# Review of a minibinder against an XRE family transcriptional regulator

The starting design was an 89-residue minibinder that laid its third strand and second helix against an XRE family transcriptional regulator from Sphingomonadaceae.

Target sequence: MKTIYAACLSRLGLSQSEAASRHGVRIDTVKSWSAGRNPVPQGAWDDLRAYEAQIVDRSEGIREAWESNGEIREIVATWQDARGLMALADFVLNAPVRPG

Starting design: GWREVTAEELREFFEELARAAARLGIDLTYEILPPEPGSPNIRYRVTMTARGEEIIVKGELPPIKYEDEYENFKKRMERLLNAFAKRHQ

Predicted complex (target, then binder):
């Protein structure tokens, strides 16, 4: 059974190890939260909200560049900056298709 | 310790991704870029094209500590492909 925390990681495109790195905790701690064995502290929820906000901000930046220049844009895709790929996916799903 | 994803590993994944893209009507090409001096990162460019629209992803893969990091990178790329395909349905 998937916990809400695990569902949030999936939505944000984060693996358990990437989440652990972002939170500054051991991967076992994230596994415990994902399995529902221990409660998720407020700080961890705040981390996920901040991560989502960064994705949204980058997605808006991609949209602005696309509207201004008519060109679809590069993404830096390192494991430490996975937000770029997620932001591009969000833009692709939500931006209107440019007419012909 | 850290391990490097090899260029061969990444090429194999991009070949699989290109085949998946073709099944969705997306033209996907890729290039493994020359490394920057002193950097262990593998640099790459992926281009997805459909209906006159083009997405270019330029990125780097640093060494990884856990195998699930590379698996999740692959899932993010697949998610982008599927989003692009859905956009052009």
């Amino acid at each position: 059974m998937k916990t809400i925390y695990a569902a949030c990681l999936s939505r944000l495109g984060l693996s358990q190890s990437e989440a652990a790195s972002r939170h500054g905790v051991r991967i076992d701690t994230v596994k415990s939260w994902s399995a529902g064995r221990n409660p998720v502290p407020q700080g961890a929820w705040d981390d996920l909200r901040a991560y989502e906000a960064q994705i949204v901000d980058r997605s808006e930046g991609i949209r602005e560049a696309w509207e201004s220049n008519g060109e679809i844009r590069e993404i830096v895709a390192t494991w430490q900056d996975a937000r770029g790929l997620m932001a591009l996916a969000d833009f692709v799903l939500n931006a209107p298709v440019r007419p012909g | 310790g850290w391990r490097e994803v090899t260029a061969e590993e990444l090429r194999e994944f991009f070949e699989e991704l290109a085949r998946a893209a073709a099944r969705l009507g997306i033209d996907l090409t890729y290039e493994i870029l020359p490394p920057e001096p002193g950097s262990p990162n593998i640099r790459y460019r992926v281009t997805m094209t459909a209906r006159g629209e083009e997405i270019i992803v330029k990125g780097e893969l640093p060494p990884i500590k856990y195998e699930d990091e590379y698996e999740n990178f692959k899932k993010r790329m697949e998610r982008l492909l599927n989003a692009f395909a859905k956009r052009h349905q």

On the strand, binder K58 formed a backbone hydrogen bond with target I75, and just beyond it binder P62 rested against target W79. The helix began at a polar patch, where binder D68, N72 and R76 met target G13, S15, S17 and E18. It continued over a hydrophobic surface, with binder M77, L80, A83 and F84 covering target L85, L88, A89, V92 and L93. Near its end, binder R87 hydrogen-bonded to the target backbone.

All structures, and all verdicts on binding, were computed rather than measured. Each trial made replacements in the parent sequence, meaning the best design up to that point.

Trial 1. The binder bearing I55W, K58Y and E69R was predicted to perform far worse than the parent sequence. The original residues had lain against target I72, E74 and W79, respectively. The variant could not be placed reliably on the target and was dropped. Two large aromatics may have crowded the strand, but no single replacement could be blamed.

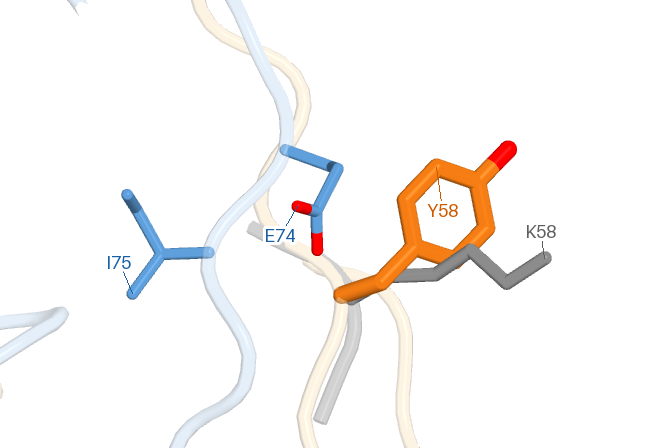
K58Y overlaid on the parent's pose near target E74 and I75, with the old side chain gray, the new one orange and target residues blue. These views use one predicted model apiece and draw its polar contacts as dashes; the text counts only contacts that most of the models share.

Trial 2. Introducing E54D, E69K and F84V kept the predicted affinity about the same. Binder D54 gained backbone hydrogen bonds to target R73 and I75 but brought its negative charge close to target E74. Binder position 69 lost its contact with target W79, while the smaller V84 still reached target V92. Gains and losses may have cancelled, and the parent sequence was retained.

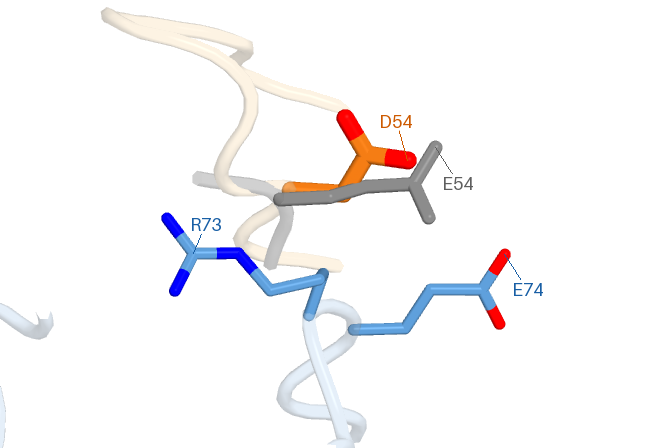
E54D beside target R73 and E74.

Trial 3. Once M77F was made, the binder was expected to grip the target more tightly than the parent sequence did. Both side chains sat against target L85, so no new partner accounted for the gain. The rigid aromatic ring plausibly filled this hydrophobic space better than flexible methionine. M77F was carried forward.

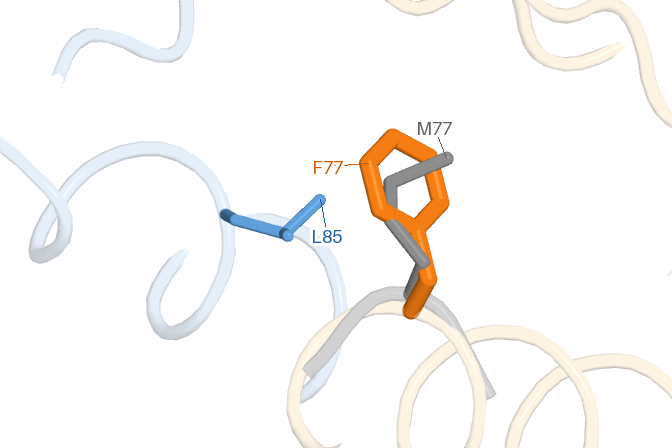
M77F beside target L85.

Trial 4. With L80I in place, modelled binding fell. Isoleucine kept the contacts with target L88 and A89 and added target L85, while binder R79 lost a hydrogen bond to the backbone of target S10. Isoleucine branches close to the backbone and generally suits helices less well than leucine, which may have outweighed the added contact. Leucine stayed.

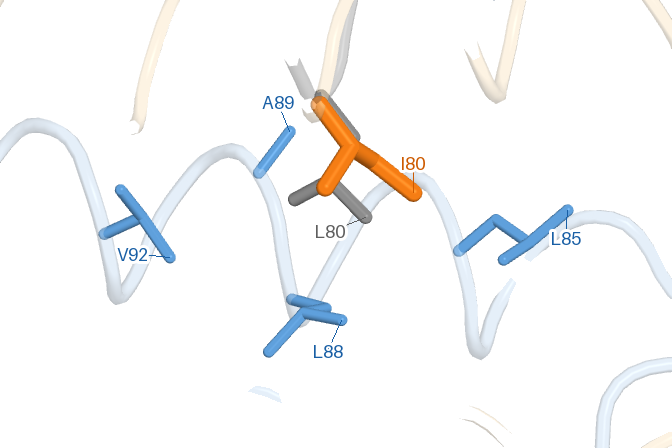
L80I among target L85, L88, A89 and V92.

Trial 5. For the Y44R, G52N and R79K variant, computed affinity appeared far lower than that of the parent sequence. Binder Y44 had hydrogen-bonded to the backbone of target A77, and binder R79 to that of target S10 and R11, whereas binder G52 had no consistent partner. No dependable complex emerged to show which change mattered, and none was kept.

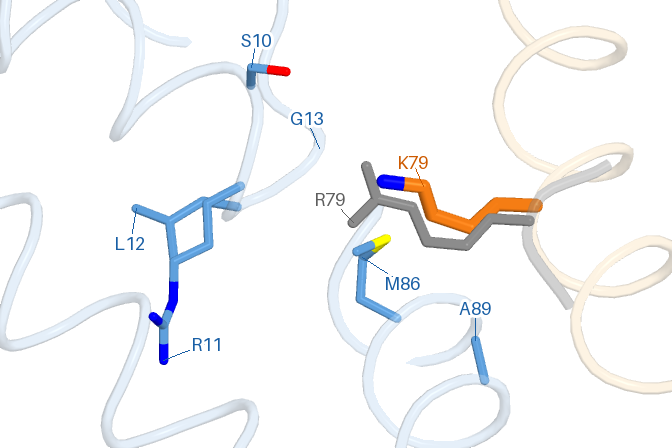
R79K with target S10, R11, M86 and A89.

Trial 6. The predicted effect of E60L, E69D and R79N was weaker binding. Binder L60 preserved the backbone hydrogen bond to target A77. Binder D69 hydrogen-bonded to target S15 and S17 but sat near the like charge of target E18. The short N79 gave up the bonds to target S10 and R11 and only grazed target M86. Either the repulsion or the lost reach could have contributed, and the set was discarded.

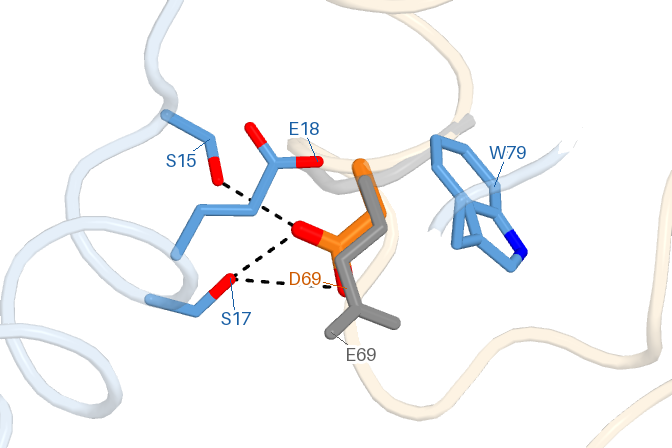
E69D with target S15, S17, E18 and W79.

Trial 7. The binder bearing E69M alone underperformed the parent sequence in the predictions. Glutamate had only brushed the polar patch in this parent, whereas methionine settled against target S17, E18 and W79. Binder L61, I64 and F73 also gained contact with target W79. These added contacts did not explain the decline, and glutamate stayed.

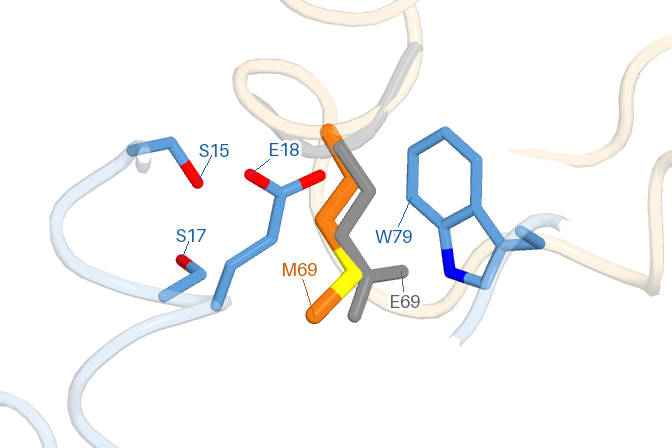
E69M with target S15, S17, E18 and W79.

Trial 8. Introducing R79Y raised the binder's predicted affinity. Arginine had touched target M86 and hydrogen-bonded to the backbone of target S10 and R11. Tyrosine gave up those bonds and lay across target M86 and A89, suggesting that covering this hydrophobic surface was worth more than the polar links. The asparagine of trial 6 had offered little of either. R79Y joined the parent sequence.

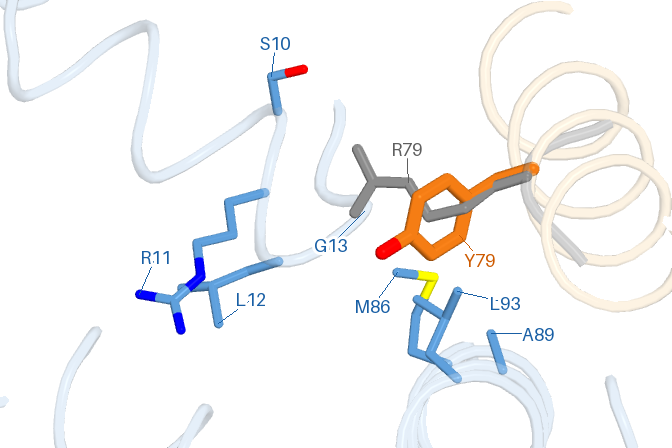
R79Y with target S10, R11, M86, A89 and L93.

Trial 9. Once G59E, E69M and A83V were made, the modelled grip was far looser than that of the parent sequence. Binder G59 had skimmed target V76 and A77, and binder A83 had sat against target L93, so larger side chains may have lacked room. E69M had also been unfavorable alone. The variant yielded no trustworthy arrangement in which to check these ideas and was set aside.

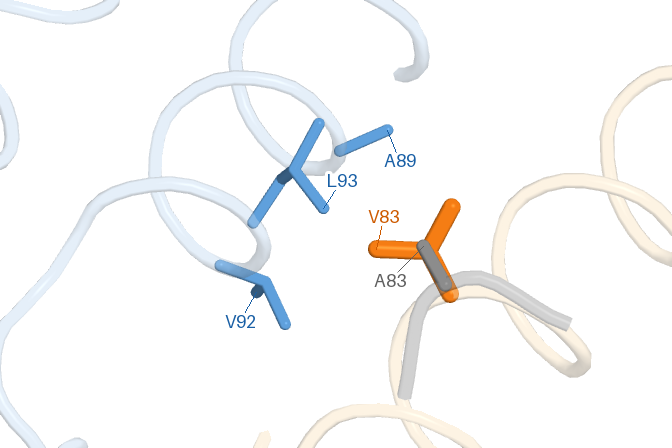
A83V near target A89, V92 and L93.

Trial 10. With Y44F, R76M and A83K in place, predicted binding fell sharply, and the binder's position became uncertain. Binder R76 had formed a salt bridge with target E18 and a hydrogen bond to the backbone of target G13, neither of which methionine could supply. Y44F removed the hydroxyl able to bond to target A77, and A83K put a charge where alanine had met target L93. Any of these could have hurt, and the parent sequence stood.

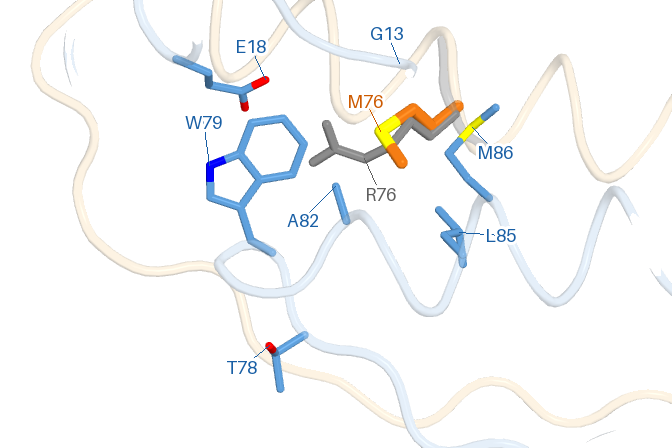
R76M with target G13, E18, A82, L85 and M86.

Trial 11. For the I56Q, K58R and E69I variant, computed affinity appeared far higher than that of the parent sequence. Binder Q56 lay against target E74 and kept the backbone bond to target I75, though not the one to target R73. Binder R58 maintained the salt bridge that lysine had made with target E74, and binder R45 gained one to the same residue. Binder I69 still touched target S17, without glutamate's hydrogen bond or its contact with target W79. A more complementary setting for target E74 was a plausible cause, as was removing an acid near target E18, but the trial did not separate them. All three replacements were carried forward.

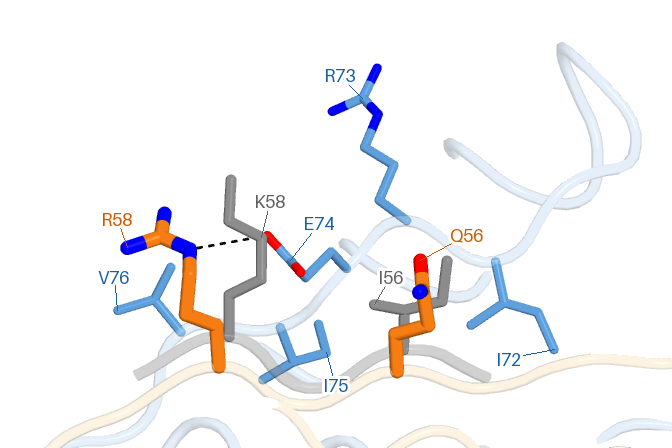
K58R and I56Q along target I72, R73, E74, I75 and V76.

Trial 12. The expected effect of V57M, P62D and R87Q was much weaker binding. Binder V57 had made only glancing hydrophobic contacts, P62 had rested on target W79, and R87 had hydrogen-bonded to the backbone of target V92, A95 and P96. The shorter, neutral glutamine may have been unable to hold that network, but the variant had no reliable placement and the other changes could also have mattered. It was dropped.

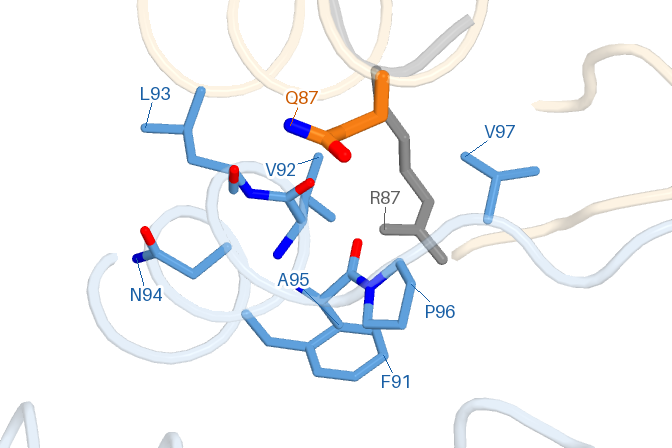
R87Q overlaid on the parent's pose near target V92, A95, P96 and V97.

Trial 13. The binder bearing Q56S, R58K and P62S was predicted to underperform the parent sequence. Binder S56 added a hydrogen bond to target E74, but K58 lacked the salt bridge to it, and S62 made only faint contact with target W79. Contacts from binder E53 and I55 to target I72 and V92, respectively, also disappeared. The backbone pairing survived, so the cost probably lay in side-chain contacts. None of the replacements was adopted.

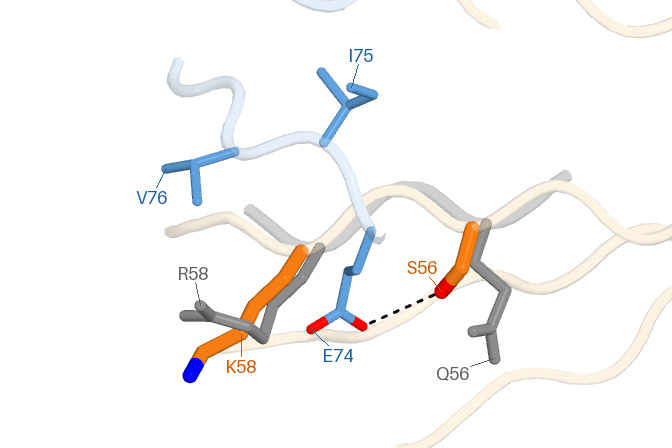
R58K and Q56S beside target E74, I75 and V76.

Trial 14. Introducing R87I greatly lowered predicted affinity and left no credible bound arrangement. Isoleucine's side chain could not donate the hydrogen bonds that arginine had made to the backbone of target V92, A95 and P96. As a lone replacement, it supported the inference that binder R87 anchored this end of the helix, consistent with trial 12. Arginine stayed.

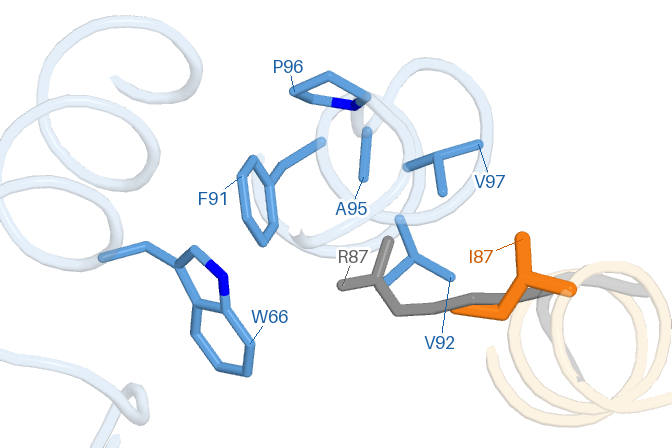
R87I with target V92, A95, P96 and V97.

Trial 15. Once F84D was made, the binder was expected to hold the target far more loosely than the parent sequence did. Phenylalanine had covered target V92, whereas the variant sat differently, with aspartate just grazing target L93. Valine had been tolerated here alongside other changes in trial 2, so a charge on a hydrophobic surface seemed a likelier problem than the missing ring. Phenylalanine was retained.

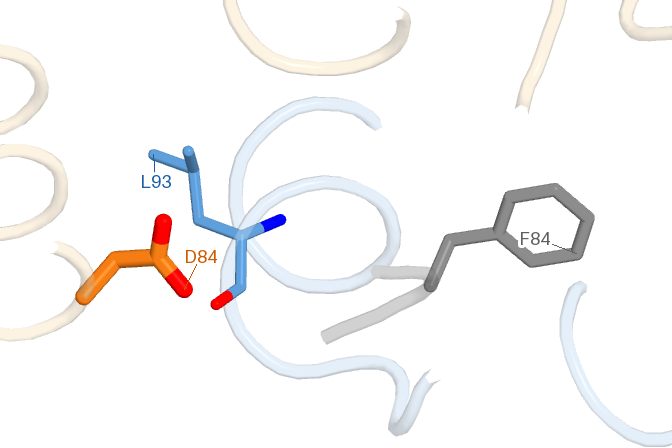
F84D near target L93, with the parent overlaid on the variant's pose.

Trial 16. With I69M in place, computed binding fell. Methionine kept the contact with target S17 and added target E18. Elsewhere, binder Y66 reached target S17 and binder E53 lost target I72. As in trial 7, the contacts gave no clear reason for methionine's poorer showing, and isoleucine stayed.

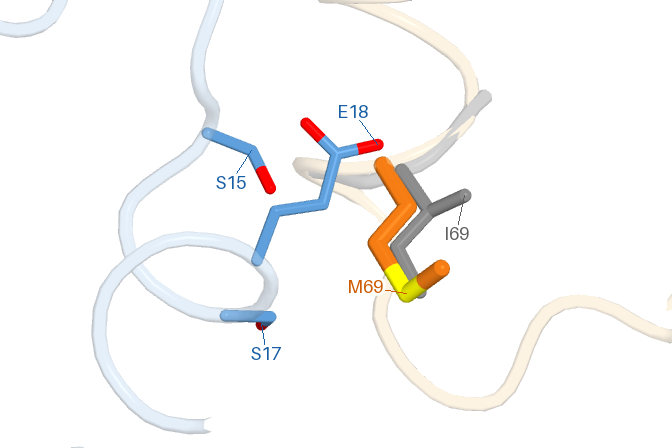
I69M beside target S15, S17 and E18.

The best design was that of trial 11, which carried I56Q, K58R, E69I, M77F and R79Y. It was predicted to bind far better than the starting design, and its interface was modelled with confidence.

Final design: GWREVTAEELREFFEELARAAARLGIDLTYEILPPEPGSPNIRYRVTMTARGEEIQVRGELPPIKYEDIYENFKKRFEYLLNAFAKRHQ

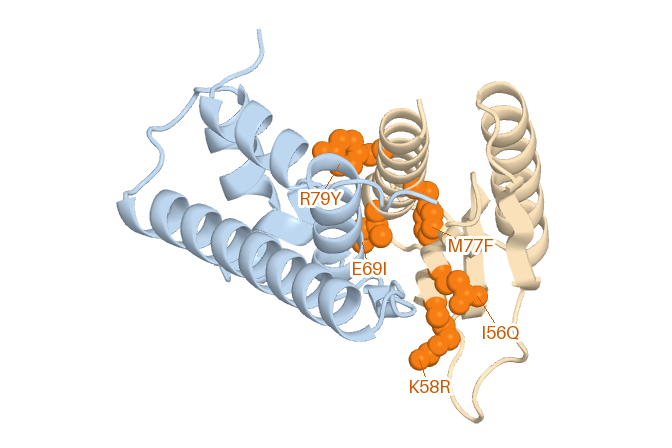
The final complex, with the target pale blue, the binder pale orange and side chains that differ from the start as orange spheres.

The predictions favored a binder strand whose backbone paired, at positions 56, 58 and 60, with target I75, A77 and W79. Around target E74, the best design placed neutral polar Q56 and basic R45 and R58, although the gain there was never separated from E69I. Binder Y44 bonded to the target backbone and P62 met target W79, and every set of replacements that removed either fared worse.

Along the helix, the predictions favored aromatics at binder positions 77 and 79 over target L85, M86 and A89, leucine rather than isoleucine at binder position 80, and a hydrophobic residue at 84. Polar anchors flanked this stretch: binder D68, N72 and R76 at the patch around target S17 and E18, and binder R87 against the backbone of target V92, A95 and P96.

The clearest things to avoid in the binder were an acid at 84, loss of the arginine at 87, and methionine at 69, which added contacts yet lowered predicted binding. Enlarging binder G59 or A83 and replacing R76 also looked risky, though those changes were tested only in combination with others.